# Minibinder design review: a bacterial TfoX N-terminal domain-containing protein

The target is a bacterial TfoX N-terminal domain-containing protein, possibly represented here by a single domain. The binder is a helical minibinder of 66 residues.

Target sequence: MSYDEQLAQRIRESLAELPDVAEKTMFKGLTFMVNDKMCISVRNDDIMCRLNPDLQEEVLSRNGTSEMIHNGRSMKGFIYVNKTVLKTKADLDYWINLSLEYNTVAKSAKKKK

Starting binder sequence: SLKNIDEKELAAAKDFLREFSKFVFGDGVDVEKNRTTIREVAQVTAEQFSEKYRDILYDYLLKLLQ

Predicted structure:
Amino acid sequence: MSYDEQLAQRIRESLAELPDVAEKTMFKGLTFMVNDKMCISVRNDDIMCRLNPDLQEEVLSRNGTSEMIHNGRSMKGFIYVNKTVLKTKADLDYWINLSLEYNTVAKSAKKKK
Amino acid sequence: SLKNIDEKELAAAKDFLREFSKFVFGDGVDVEKNRTTIREVAQVTAEQFSEKYRDILYDYLLKLLQ
Repeated sequence: MSYDEQLAQRIRESLAELPDVAEKTMFKGLTFMVNDKMCISVRNDDIMCRLNPDLQEEVLSRNGTSEMIHNGRSMKGFIYVNKTVLKTKADLDYWINLSLEYNTVAKSAKKKK
Repeated sequence: SLKNIDEKELAAAKDFLREFSKFVFGDGVDVEKNRTTIREVAQVTAEQFSEKYRDILYDYLLKLLQ
């Protein structure tokens, strides 16, 4: 697997103050797990953001976005963002913040206790 | 209960998960070290179809990864 190391480092630094972040090789790239939930993945040319499915139509109106499709099904809430629209900290932080907002309400698959 | 399952929908969810899991994990995954992640993939798939399939899809995914 390969991914854009500089972009991964920018995301890692933005998440540095959070207490429960892990990095795993998933989604053909590097995936940041926050609170044991998939949050953001990094590939060579884009990121994948997990965000509130209700935002799907709104975010797809922005340049450089596309939906995740498997077996002809759109996975609502999973958005690819081309790295060419992530040049500034503010541009990247927009997506990181949306992903973190959803992460607080996304269902956890981890069993507690 | 489990007897109220839409068999066509469940088959579609399993087909989706089979293709999706290859995308997520690539050539393989250490099941023992990635149990939380495997549960997460089943959870995400159930959210795209119906939450009642979550445990069925988890068991199915474990078989796929064995």

The target's site spans strands and loops. It offers nonpolar side chains, including M26, F27, M38, M68, M75 and F78, alongside polar H70 and N71 and basic R50, R73 and K107.

All structures and binding effects described here are computed, not measured. Each mutant is compared with the baseline, the best design so far, which is initially the starting binder.

## E to N at position 19

Binder E19, in helix 1, lies against target H70 and N71 and hydrogen-bonds to H70. In this binder, the replacement is predicted to leave binding about the same. Asparagine keeps the hydrogen bond and the N71 contact, suggesting that a negative charge is dispensable in this setting. The baseline stays.

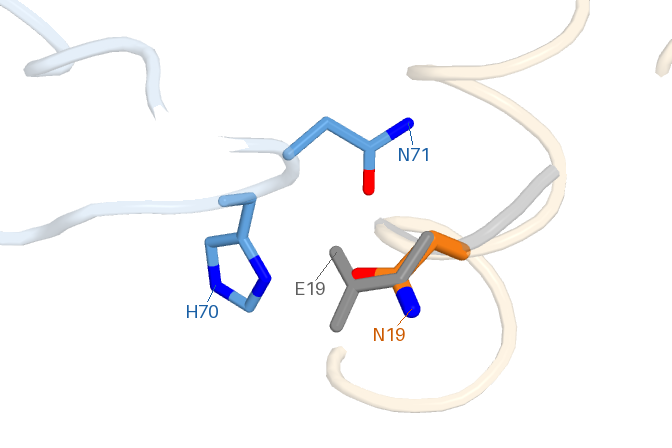
E to N at position 19, with the old side chain in gray, the new one in orange and target H70 and N71 in blue. In every panel, a dashed line is a polar contact in that particular model; the text follows the consensus of the predictions, so the two can differ.

## F to V at position 20

Binder F20, in helix 1, rests against target F27, H70 and M75. Putting valine here should make predicted binding much weaker. V20 keeps H70 and M75 but loses F27, and the small branched side chain probably cannot fill the space the ring occupied. F20 is retained.

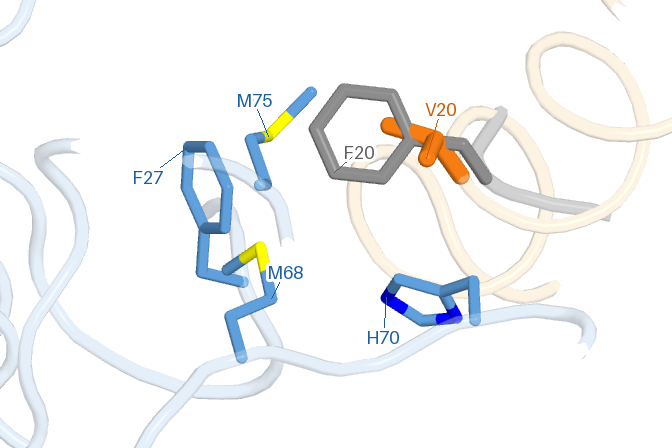
F to V at position 20, with target F27, M68, H70 and M75.

## Q to I at position 43

Binder Q43, in helix 2, only grazes target K107 and A109. With isoleucine, the modelled complex seems about as tightly bound. I43 settles against target A109 and binder T37 gains a hydrogen bond to target K24, while binder T36 leaves target K110. These changes may offset one another, and the baseline stays.

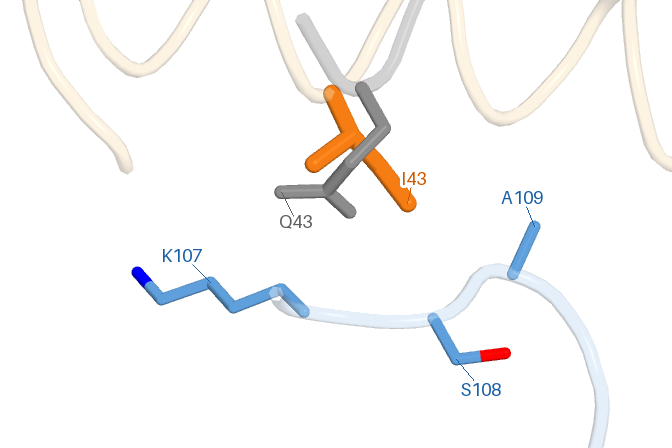
Q to I at position 43, with target K107, S108 and A109.

## K to R at position 33

Binder K33, in helix 2, has only marginal contact with target K24. For binding to the target, the replacement is predicted to be inconsequential. Arginine keeps the charge and is just as peripheral, which likely explains the tolerance. It is not carried forward.

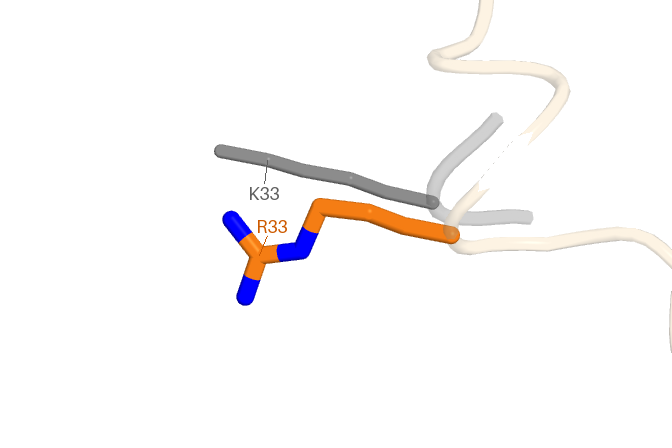
K to R at position 33, with no target residue near enough to draw.

## F to H at position 23

Binder F23, in helix 1, contacts target F27, K28, M68 and H70. When histidine takes its place, binding is expected to persist essentially unchanged. H23 loses K28 but hydrogen-bonds to target Y80, so a polar interaction may compensate for the less hydrophobic ring. The baseline stays.

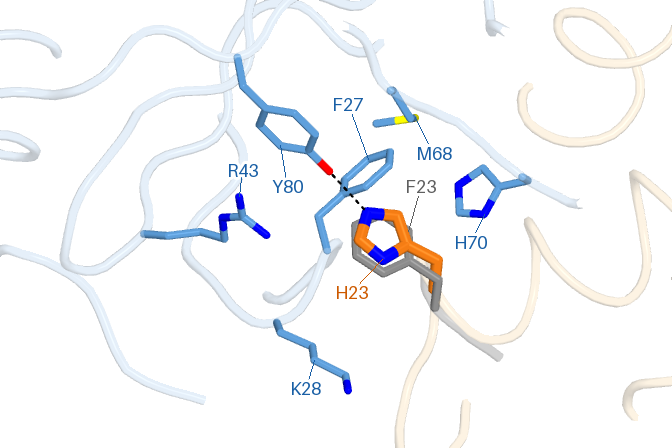
F to H at position 23, with target F27, K28, M68, H70 and Y80.

## F to K at position 49

Binder F49, in helix 2, lies against target R73. In this binder, lysine reduces predicted binding. It puts a positive charge beside the arginine, probably turning a favorable aromatic contact into repulsion. Binder F16 also loses target R73. F49 is retained.

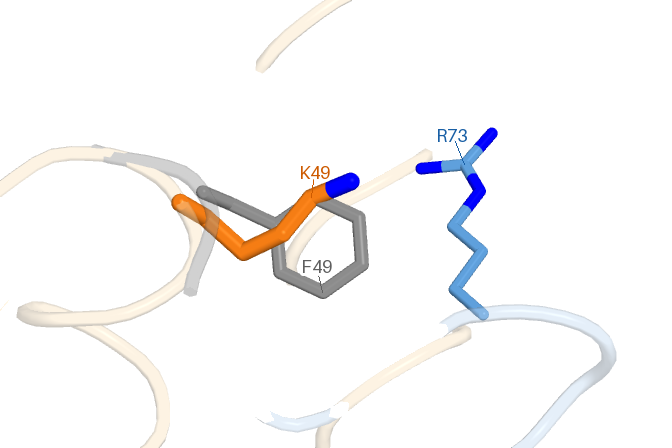
F to K at position 49, with target R73.

## R to K at position 39

Binder R39, in helix 2, leans on target A109. Introducing lysine should make predicted binding no different. K39 only brushes target A109 and K113, suggesting that the original contact contributes little. The baseline stays.

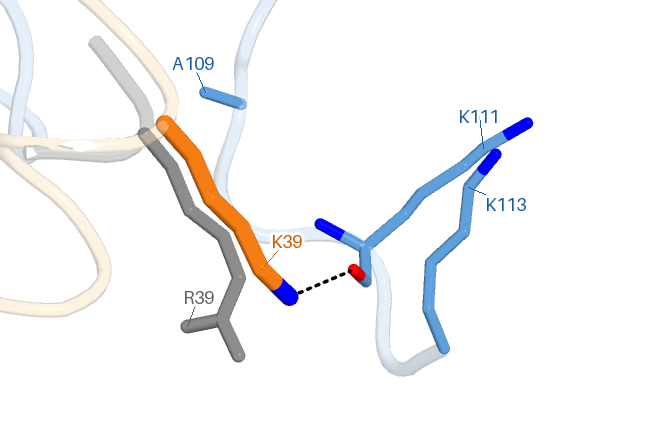
R to K at position 39, with target A109, K111 and K113.

## F to L at position 23

This mutant again replaces the binder ring that meets target F27, K28, M68 and H70. With leucine, the modelled complex seems more loosely bound. L23 keeps only F27 and M68, and it may suffer from giving up contacts while offering no polar group in return. It is not carried forward.

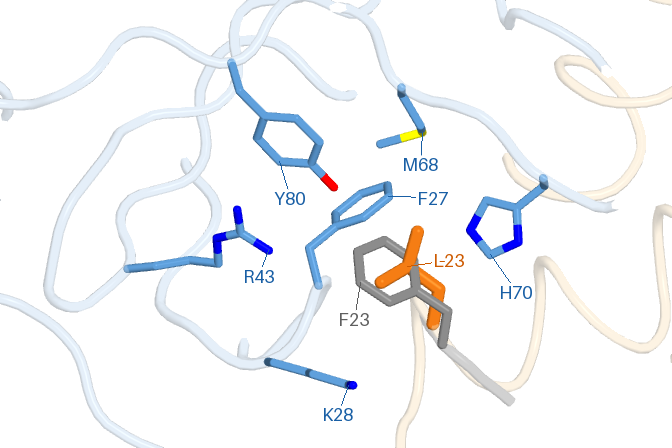
F to L at position 23, with target F27, K28, M68, H70 and Y80.

## E to L at position 19

Binder E19 touches target N71 and hydrogen-bonds to target H70. For predicted binding, leucine makes little difference. L19 still touches N71 and bonds to H70 through its backbone, so a polar side chain seems unnecessary in this pose. The baseline stays.

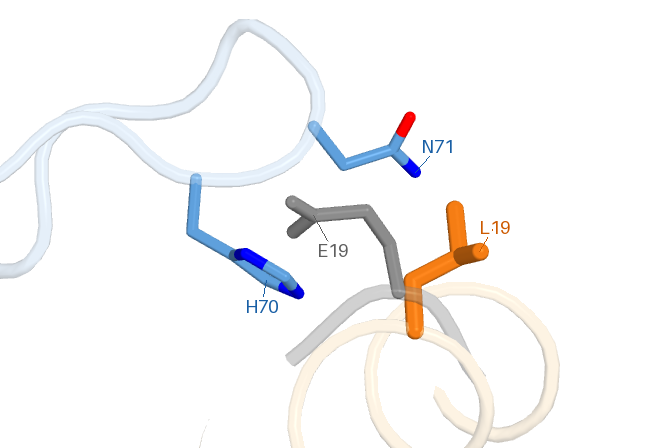
E to L at position 19, with target H70 and N71.

## F to Q at position 23

Here a flexible amide replaces binder F23, which sits against target F27, K28, M68 and H70. When this replacement is applied, binding is expected to strengthen.

Q23 keeps only M68, but binder F20 gains target M68 and F78, and binder E40 gains target A109. Binder D15 and E19 lose their hydrogen bonds to target N71 and H70, respectively. The benefit may come from F20 seating more fully on nonpolar surface. Since leucine fares worse, removing the ring is not enough, and polarity probably matters too. This mutant becomes the baseline.

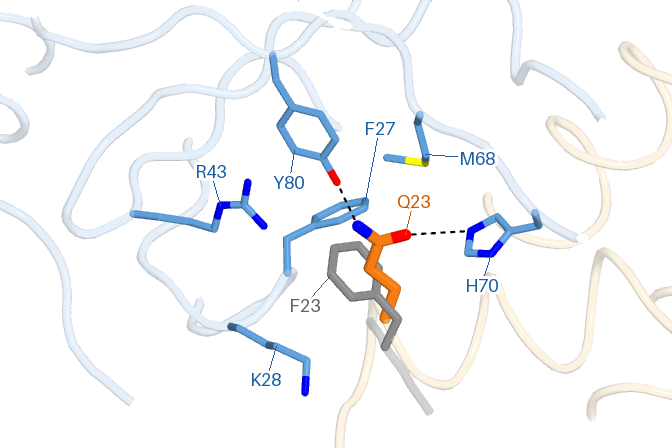
F to Q at position 23, with target F27, K28, M68, H70 and Y80.

## E to D at position 51

Binder E51, in helix 3, forms a salt bridge with target K107. In this binder, aspartate boosts predicted binding.

The shorter acid hardly reaches K107, so the local contact does not explain the gain. Elsewhere, binder F16 and E19 gain target M68 and binder F20 reaches target M48, while binder F20 and V24 release target F27. This shift of helix 1 toward the methionines may be responsible. The baseline now carries Q23 and D51.

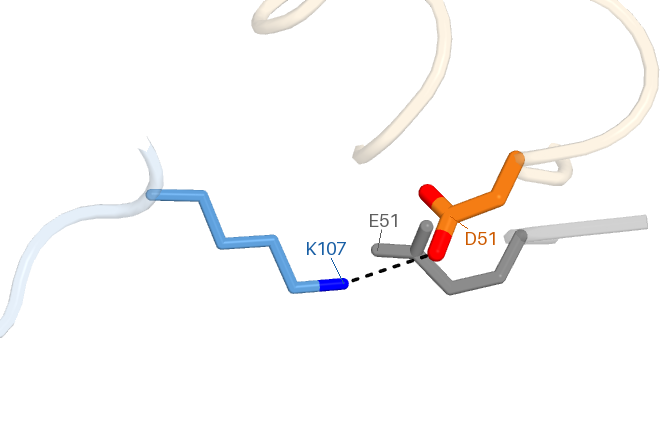
E to D at position 51, with target K107.

## E to Q at position 19

In the current baseline, binder E19 lies against target M68 and H70. Introducing glutamine should make predicted binding much weaker.

Q19 keeps H70 but trades M68 for target N71, bonding to its backbone. Binder D15 loses its hydrogen bond to target H70, and binder F16 and F20 lose target M68 and M48, respectively. Asparagine and leucine are tolerated in the starting binder, so the penalty may reflect disturbance of the newer helix 1 arrangement more than a general need for charge. E19 is retained.

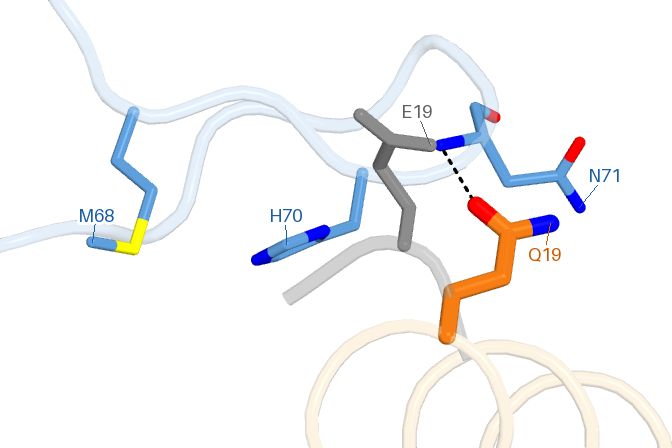
E to Q at position 19, with target M68, H70 and N71.

## F to Y at position 20

Binder F20 now nestles among target M48, M68, M75 and F78. With tyrosine, the complex is predicted to be far more loosely bound. No reliable binding pose emerges, so the new contacts are unknown. The added hydroxyl plausibly crowds this nonpolar pocket or is costly to bury. The baseline stays.

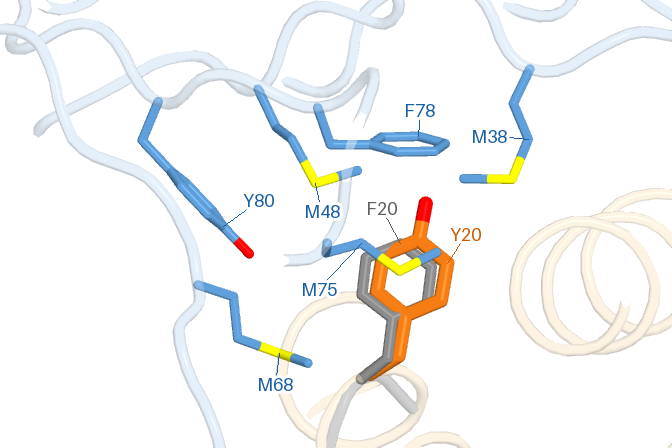
F to Y at position 20, overlaid on the baseline pose, with target M38, M48, M68, M75, F78 and Y80.

## F to H at position 20

Histidine replaces the same binder ring amid target M48, M68, M75 and F78. For binding to the target, this is predicted to be very harmful. This mutant cannot be placed with confidence either. Taken with valine and tyrosine, it suggests that both the size and the nonpolar character of phenylalanine matter. F20 is retained.

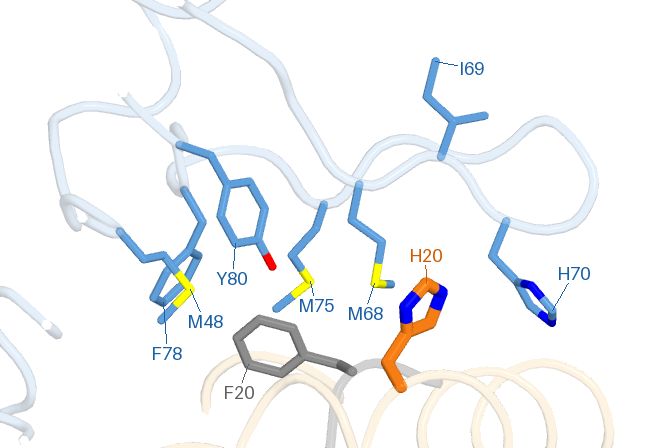
F to H at position 20, overlaid on the baseline pose, with target M48, M68, H70, M75 and F78.

## V to A at position 41

Binder V41, in helix 2, presses against target M38. When alanine replaces it, binding is expected to weaken sharply. A41 scarcely reaches M38, and helix 1 gives up contacts with target M48 and M68 while regaining target F27. Valine's extra bulk probably supports the seating of both helices. V41 is retained.

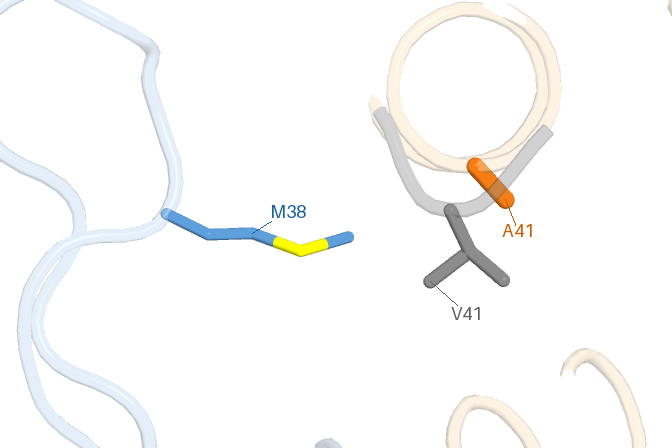
V to A at position 41, with target M38.

## Q to I at position 43, alongside Q23 and D51

Binder Q43 now hydrogen-bonds to the backbone of target K107 and contacts target A109. In this binder, isoleucine greatly reduces predicted binding.

I43 keeps A109, but its side chain cannot form the hydrogen bond. Binder D15 also loses its bonds to target H70 and N71, and binder F16 loses target M68. A replacement that is neutral in the starting binder is likely costly here because glutamine has acquired a polar partner. Q43 is retained.

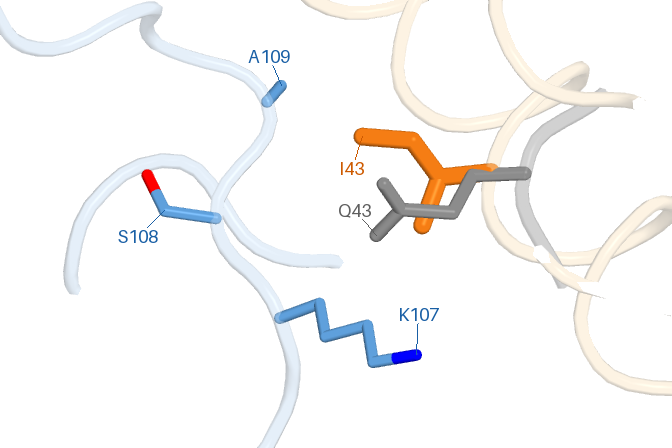
Q to I at position 43, with target K107, S108 and A109.

## The final design and what the target wants

The best design combines F to Q at position 23 with E to D at position 51. It is predicted to bind better than the starting binder, and its interface is modelled with confidence.

Final binder sequence: SLKNIDEKELAAAKDFLREFSKQVFGDGVDVEKNRTTIREVAQVTAEQFSDKYRDILYDYLLKLLQ

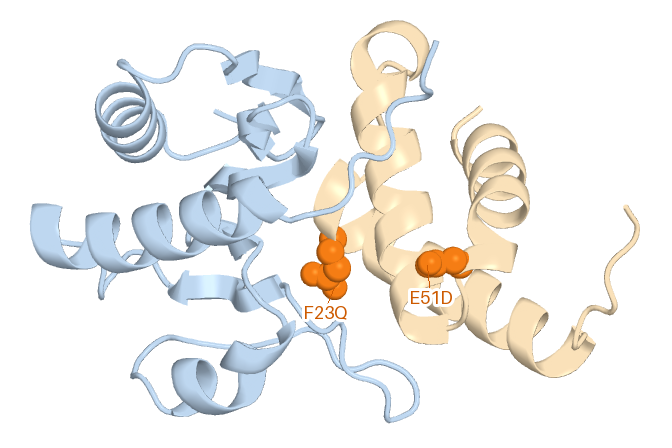
The final complex, with the target in pale blue, the binder in pale orange and the side chains that differ from the start as orange spheres.

The predictions favor a closely fitted nonpolar center: binder F20 among target M48, M68, M75 and F78, and binder V41 against target M38. They also favor aromatic F49 on the binder beside target R73. Binder F16 and V44 extend the nonpolar contact, and binder E40 forms a salt bridge with target R50, though no mutant tests these three.

Around that center, the predictions favor polar binder residues: Q23, which hydrogen-bonds to target Y80 in the final model, Q43 bonded to the target backbone, E19 beside target M68 and H70, and the shorter acid at position 51. Binder positions 33 and 39 accept either lysine or arginine in the starting design.

On the binder, the predictions argue against smaller or more polar residues at position 20, alanine at 41, leucine at 23 and a positive charge at 49. Once Q23 and D51 are present, they also disfavor glutamine at 19 and isoleucine at 43, so a position that seems tolerant deserves rechecking whenever the modelled interface shifts.